The target is hydrogenase 2 maturation protease from Escherichia coli.

Target sequence: MRILVLGVGNILLTDEAIGVRIVEALEQRYILPDYVEILDGGTAGMELLGDMANRDHLIIADAIVSKKNAPGTMMILRDEEVPALFTNKISPHQLGLADVLSALRFTGEFPKKLTLVGVIPESLEPHIGLTPTVEAMIEPALEQVLAALRESGVEAIPREAIHD

Starting binder sequence: SKRIVRLAIAALGRLAAALERALDEGDPNRASDADLDFVEAFMERFRRRVRRMGPGPEADAFERAFDRLLALVREVRRRQ

Folding the sequences together gives this model.
Amino acid sequence: MRILVLGVGNILLTDEAIGVRIVEALEQRYILPDYVEILDGGTAGMELLGDMANRDHLIIADAIVSKKNAPGTMMILRDEEVPALFTNKISPHQLGLADVLSALRFTGEFPKKLTLVGVIPESLEPHIGLTPTVEAMIEPALEQVLAALRESGVEAIPREAIHD
Amino acid sequence: SKRIVRLAIAALGRLAAALERALDEGDPNRASDADLDFVEAFMERFRRRVRRMGPGPEADAFERAFDRLLALVREVRRRQ
């Protein structure tokens, strides 16, 4: 089994960093089986093709744009919903990810399960650090990543867990 | 960096393997003209990135991988 939890975004643009911060939190707070990989993809796009290929579950954390949803809310998208969303992008890395997903369809290496944990940003201005609104979404978004992992039979173990 | 070029070469290798399977299986519908147009555009985007990094042995290796993939694209088109 091969699972990837991929965080993407630009840490220089306020809430566009949320995907990176979510996977940072996952890695800092949990122990995962060796077949689960956590990757900070930053603003990489096409370079991620090999990392994204042939996953039993690909879980992406990212900022997403929505005209219907308020800043600081969350959307969960699955499978074909994910590349469809990326065609309405706010950044270059999402353009690259759409191309990678299309290339993986062509090569027959599209992930068996694909989950996007998306958070709607409040600010995309140049600034290091999340808005308080979006920072509050780290915990709910992390819980959705953990839920996606459980759908694939993965139980994450808190790093500070006391012996049972 | 050298890592970006190695990743680009590997990406071209994945596309080449897919085209080789299409040729070996004799299934012309496995790679449509639209698919081939996508592959050419995708590989060209890698080429532009690698060329911005300047000349060197890694860039030369990329150009060889690019030329091999382009030859495969042309061969698949000829069989259509």

All structures here are computed rather than measured, so every effect on binding is a prediction.

## Step 1: Arg21

With p.Arg21Ser, computed binding goes down sharply. The binder's Arg21, on helix 1, hydrogen-bonds to the backbone of target Thr107. Serine is probably too short to reach, although the variant cannot be placed reliably enough to tell. The starting design remains the template, the best design so far, on which each substitution is made.

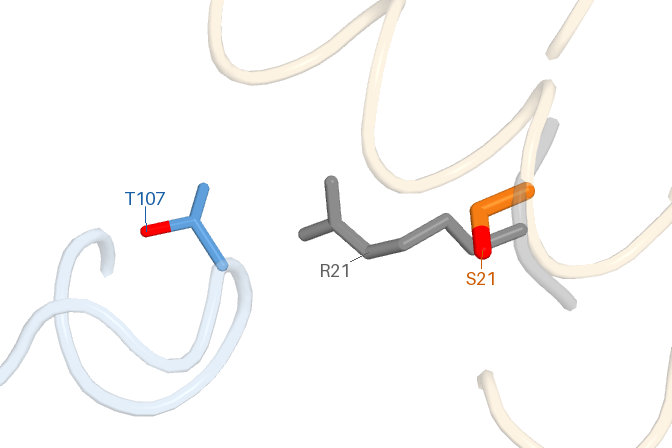
The p.Arg21Ser substitution beside target Thr107, with the old side chain gray, the new one orange and the target blue. Only one of the repeated predictions is pictured each time, with dashes for its possible hydrogen bonds; some don't hold up in repeat predictions, and the text doesn't count them.

## Step 2: Arg14

Computed binding falls a long way with p.Arg14Thr. Arg14, also on the binder's helix 1, lies against target Leu49 and forms a salt bridge with target Glu109. No trustworthy complex emerges with threonine, which presumably has neither the length nor the charge to replace it. Arginine stays.

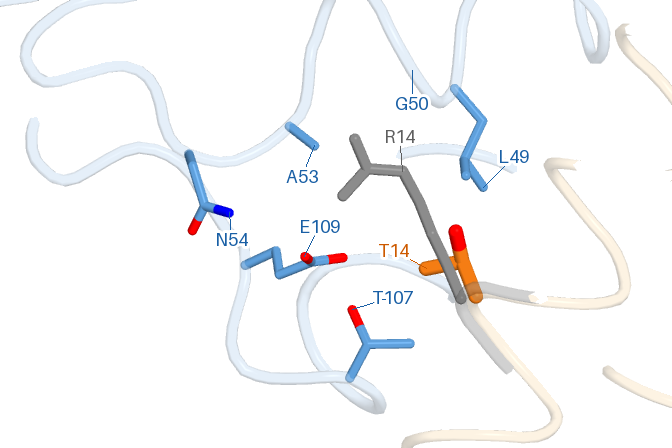
The p.Arg14Thr site, with target residues including Leu49 and Glu109.

## Step 3: Ala31

With p.Ala31His, computed binding goes up sharply. Alanine in this binder loop only grazes target Phe106, whereas histidine rests against that residue and hydrogen-bonds to its backbone. Binder Leu36 now meets it too. The loop seems to gain an anchor, and His31 enters the template.

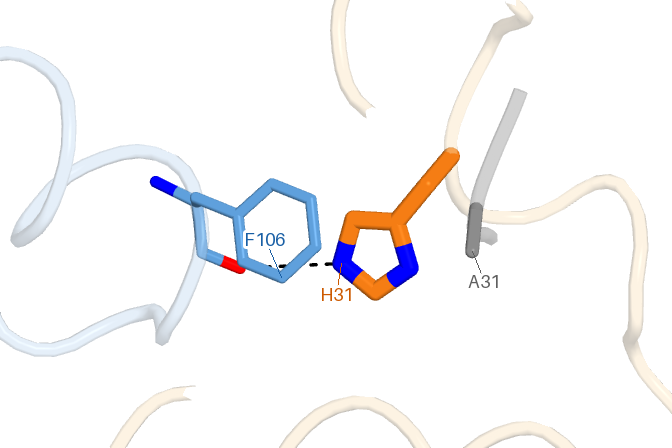
The p.Ala31His substitution next to target Phe106.

## Step 4: Phe38

The substitution p.Phe38Lys sends computed binding far down and is dropped. On the binder's helix 2, Phe38 covers target Asp99, Ser102 and Ala103. The lysine variant has no dependable placement; despite the nearby acid, a long, charged side chain may be costly to bury here.

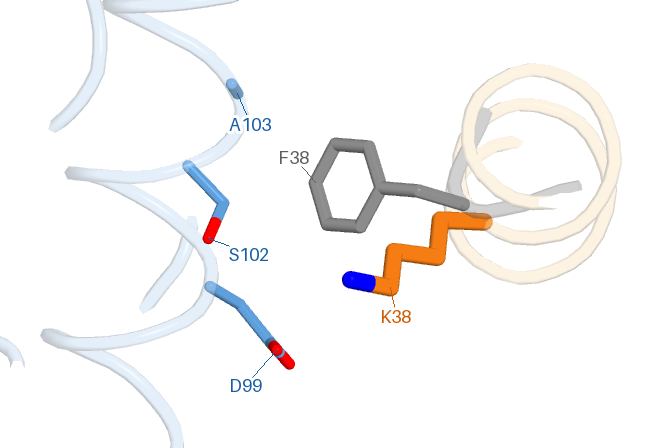
The p.Phe38Lys site facing target Asp99, Ser102 and Ala103.

## Step 5: Phe42 and Phe46

Together, p.Phe42Ile/p.Phe46Leu raise computed binding by a large margin, and both join the template. These helix 2 positions still touch target Met46, and binder Ile42 keeps the contact with target Asp99 while giving up Ala103. Smaller aliphatic groups may fit around the methionine better than two rings, but the contacts do not explain the gain, and neither substitution can be credited alone.

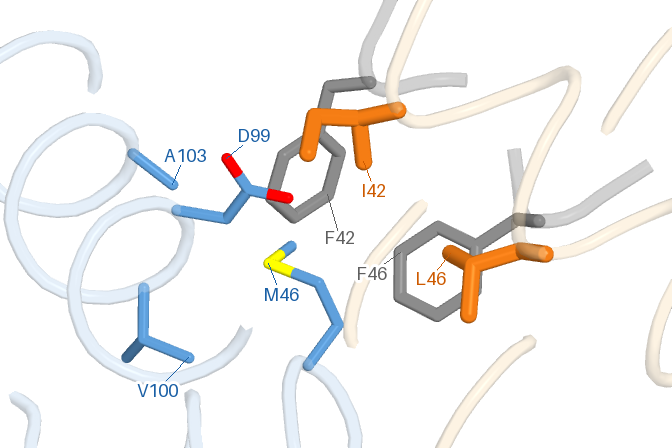
The p.Phe42Ile/p.Phe46Leu pair with target Met46, Asp99, Val100 and Ala103.

## Step 6: Ala11

Computed binding is about level after p.Ala11Trp. Alanine on helix 1 touches target Leu49; tryptophan adds target Met46, including a backbone hydrogen bond, along with Leu95, Val100 and Ala103. Binder Arg45 also gains hydrogen bonds to the target backbone. However, binder Ile4 and Arg49 lose target Glu47, and binder Ile42 trades target Met46 for Leu95. Gains and losses may cancel, and the template keeps alanine.

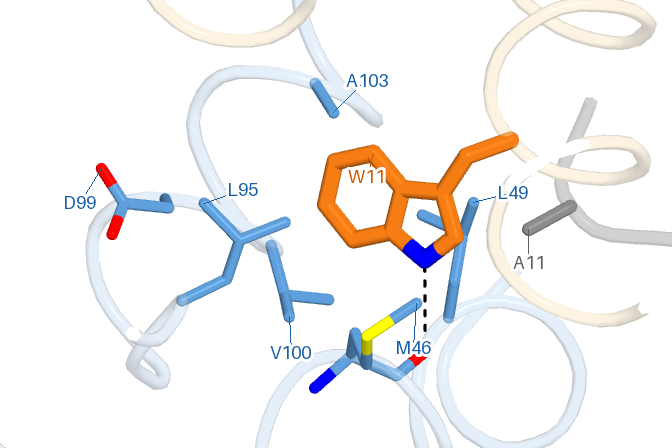
The p.Ala11Trp substitution among target residues including Met46, Leu49 and Leu95.

## Step 7: Ile4 and Leu36

The pair p.Ile4His/p.Leu36Gly leaves computed binding much the same and is not kept. Histidine on helix 1 meets target Glu47 as isoleucine does. Glycine on helix 2 gives up target Phe106, and binder His31 loses its hydrogen bond. New contacts may compensate, among them binder Phe38 with target Phe106 and binder Arg49 with the backbone of target Thr43.

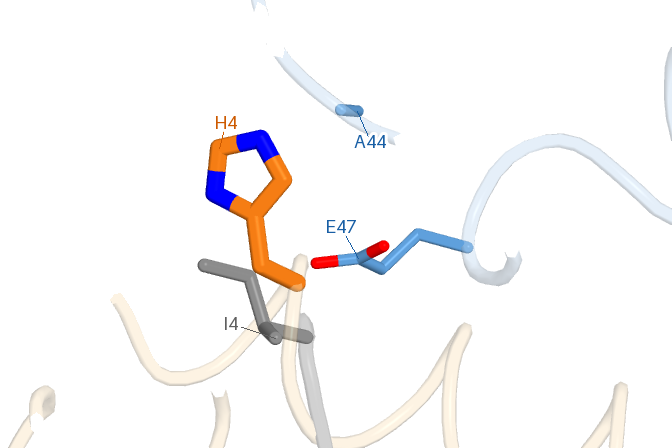
The p.Ile4His substitution near target Ala44 and Glu47.

## Step 8: Arg49

With p.Arg49Pro, computed binding goes down, so arginine stays. The salt bridge to target Glu47 disappears, and binder Leu36 comes away from target Phe106. Proline also lacks the backbone amide hydrogen that a helix uses, so disturbance of helix 2 could matter more than the missing charge.

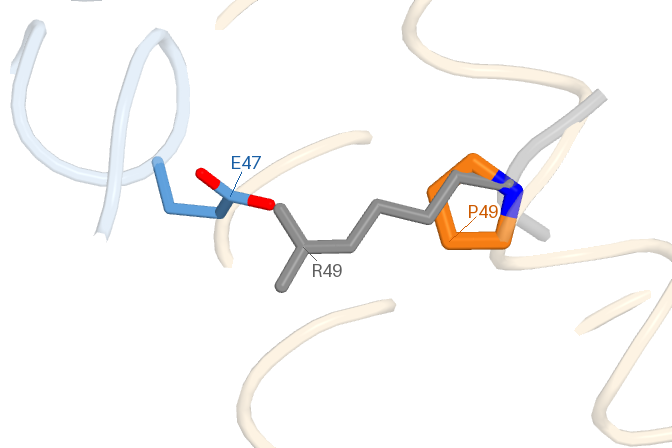
The p.Arg49Pro site opposite target Glu47.

## Step 9: His31

A large drop in computed binding follows p.His31Val. Valine hardly reaches target Phe106, and its side chain cannot hydrogen-bond to the backbone there. Binder Leu36 and Phe38 also lose target Phe106 and Asp99, respectively. The loop appears to lose its anchor, and the template is unchanged.

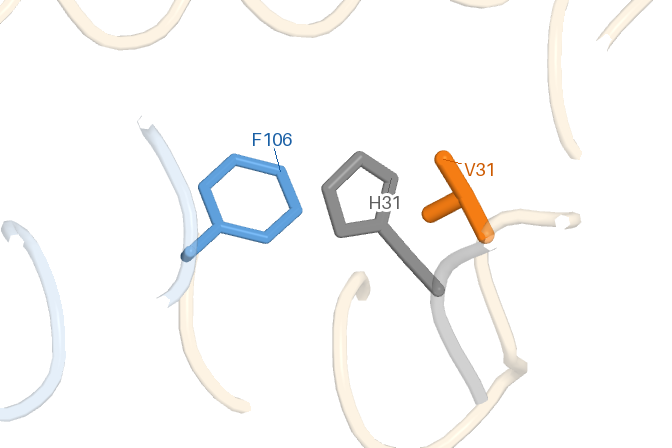
The p.His31Val substitution beside target Phe106.

## Step 10: His31

For p.His31Leu, computed binding again goes far down. Leucine does lie against target Phe106, but the hydrogen bond is gone, as is the contact from binder Leu36. Hydrophobic contact alone seems insufficient here, so histidine is retained.

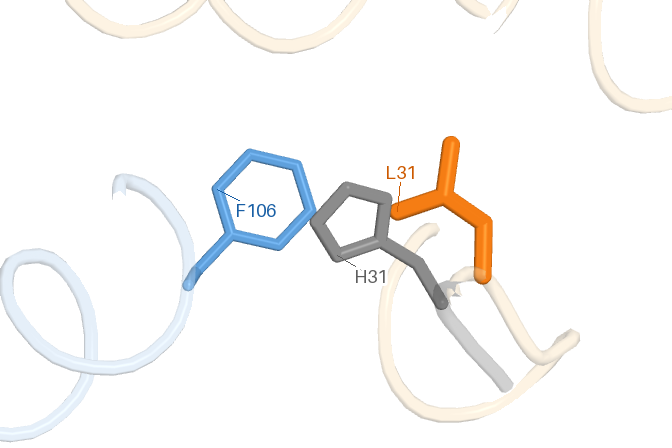
The p.His31Leu substitution beside target Phe106.

## Step 11: His31 and Leu46

Combining p.His31Phe/p.Leu46Ile lowers computed binding, and neither is adopted. Isoleucine preserves the contact with target Met46. Phenylalanine meets target Phe106 without a hydrogen bond, and binder Leu36 again loses its contact. This fits a need for histidine's polar ring, though the two effects cannot be separated.

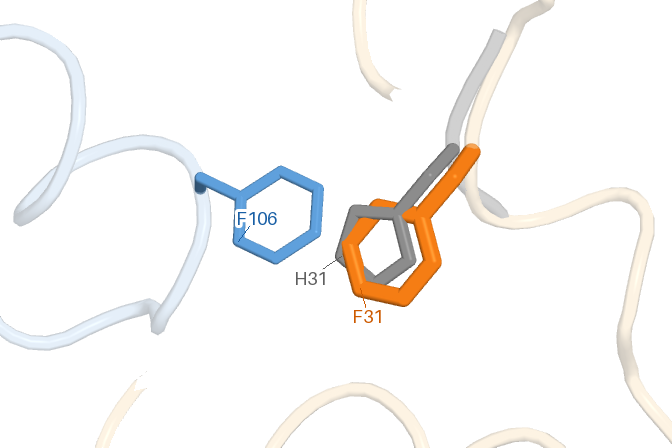
The p.His31Phe substitution beside target Phe106.

## Step 12: Leu15

Computed binding goes down with p.Leu15Met. Either side chain reaches target Phe106 from helix 1, but farther away binder Ile4 loses target Glu47 and binder Leu46 loses target Met46. The longer, more flexible methionine may alter how the helices sit. Leucine stays.

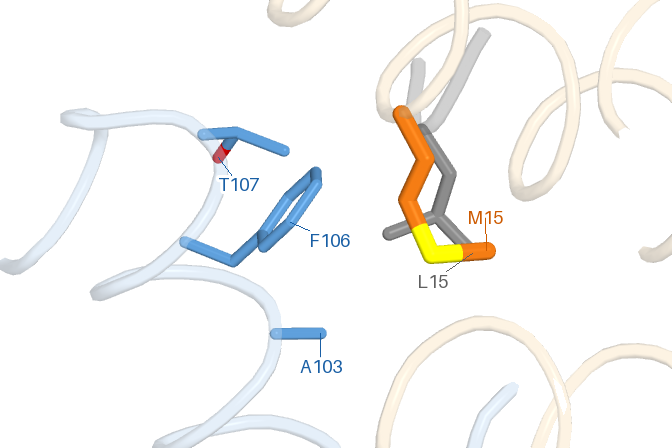
The p.Leu15Met site with target Ala103, Phe106 and Thr107.

## Step 13: Arg49

After p.Arg49Gln, computed binding holds roughly steady. Glutamine makes no lasting target contact, so the salt bridge to target Glu47 looks dispensable. Because glutamine suits a helix, this points to backbone disruption as the likelier cost of proline in step 8. The template keeps Arg49.

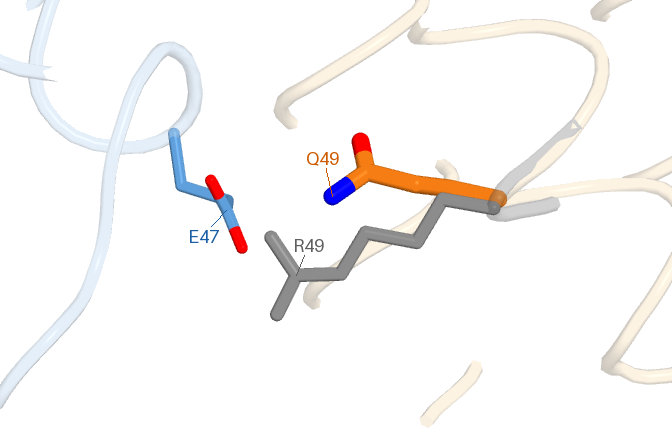
The p.Arg49Gln site opposite target Glu47.

## Step 14: Leu7

The substitution p.Leu7Val takes computed binding down and is set aside. Valine on helix 1 keeps target Glu47 and adds Met46, but binder Ile4, Phe38 and Ile42 lose target Glu47, Asp99 and Met46, respectively. A shorter, beta-branched residue, less at home in a helix, may shift the packing across both helices.

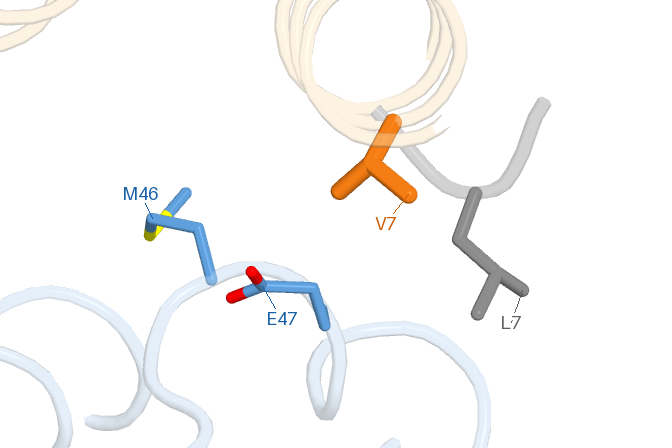
The p.Leu7Val substitution near target Met46 and Glu47.

## Step 15: Arg45

Computed binding barely moves with p.Arg45Ala. Alanine removes the salt bridge from helix 2 to target Asp99, and binder Leu36 slips off target Phe106. Neither contact seems to contribute much on balance. Arg45 remains in the template.

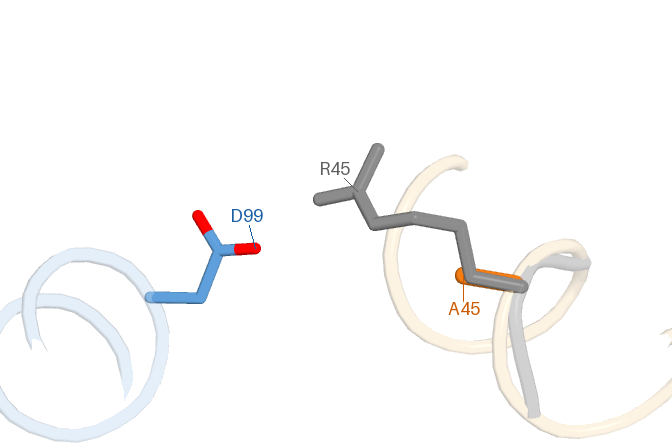
The p.Arg45Ala site opposite target Asp99.

## Step 16: Phe38 and Arg45

With p.Phe38His/p.Arg45Gln, computed binding is essentially unchanged. Histidine replaces the phenyl ring's packing with hydrogen bonds to target Asp99 and Ser102, while glutamine loses the salt bridge and only brushes that aspartate. Binder position 38 apparently accepts a polar group, at least in this pairing. Neither substitution is carried forward.

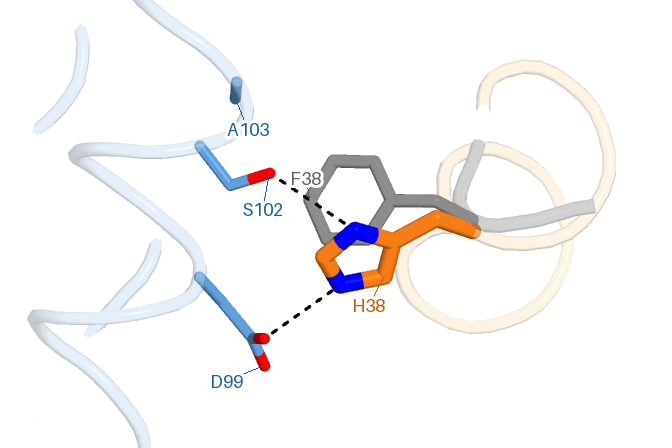
The p.Phe38His substitution facing target Asp99, Ser102 and Ala103.

## Step 17: Ala18 and Leu19

Computed binding drops steeply with p.Ala18Val/p.Leu19Glu, and the template stands. Both original helix 1 residues sit against target Phe106, and the alanine also meets target Thr107. The variant cannot be docked with confidence. Valine may crowd a tight spot, glutamate may bury a charge against the aromatic ring, or both.

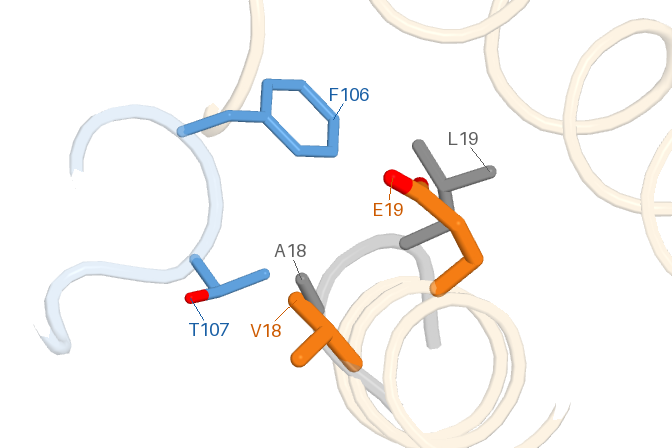
The p.Ala18Val/p.Leu19Glu pair with target Phe106 and Thr107.

## Step 18: Phe38

With p.Phe38Gln, computed binding goes up, and Gln38 joins the template. Glutamine exchanges the ring's packing for a hydrogen bond to target Ser102. Binder Leu15 gains target Ala103, and binder Arg45 gains target Leu95. A neutral amide probably suits this partly polar patch better than a phenyl ring or a charged lysine.

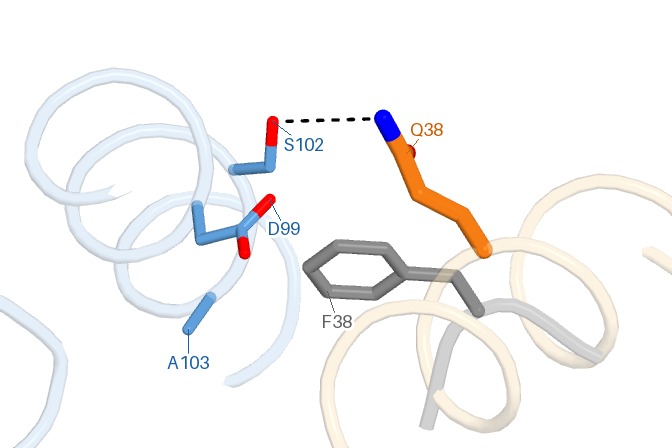
The p.Phe38Gln substitution facing target Asp99, Ser102 and Ala103.

## The resulting design

The best design overall carries p.Ala31His/p.Phe38Gln/p.Phe42Ile/p.Phe46Leu. Its computed binding is far above that of the start, and its interface is predicted with confidence.

Final binder sequence: SKRIVRLAIAALGRLAAALERALDEGDPNRHSDADLDQVEAIMERLRRRVRRMGPGPEADAFERAFDRLLALVREVRRRQ

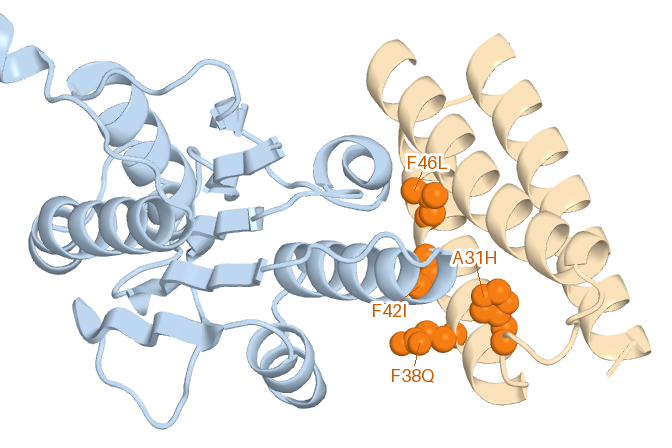
The whole final complex, with the target pale blue, the binder pale orange and the side chains that differ from the start as orange spheres.

## What this target wants

The predictions favor a binder that surrounds target Phe106, here using Leu15, Ala18, Leu19, Asp35, Leu36 and Val39. Binder position 31 does best as histidine, which combines packing with a backbone hydrogen bond. The binder's Arg14 and Arg21 appear to need their long, basic side chains to reach target Glu109 and the Thr107 backbone.

Along the binder's helix 2, the models prefer neutral, polar glutamine at 38, facing target Ser102, and the aliphatic pair Ile42 and Leu46 against target Met46. The salt bridges from binder Arg45 and Arg49 can each be given up at little predicted cost, and extra bulk at binder position 11 brings no net gain.

Within the binder, the predictions disfavor short replacements at 14 or 21, purely hydrophobic residues at 31, lysine at 38, proline at 49, and valine at 18 combined with glutamate at 19. Even conservative changes can lower computed binding, with leucine preferred over valine at 7 and over methionine at 15.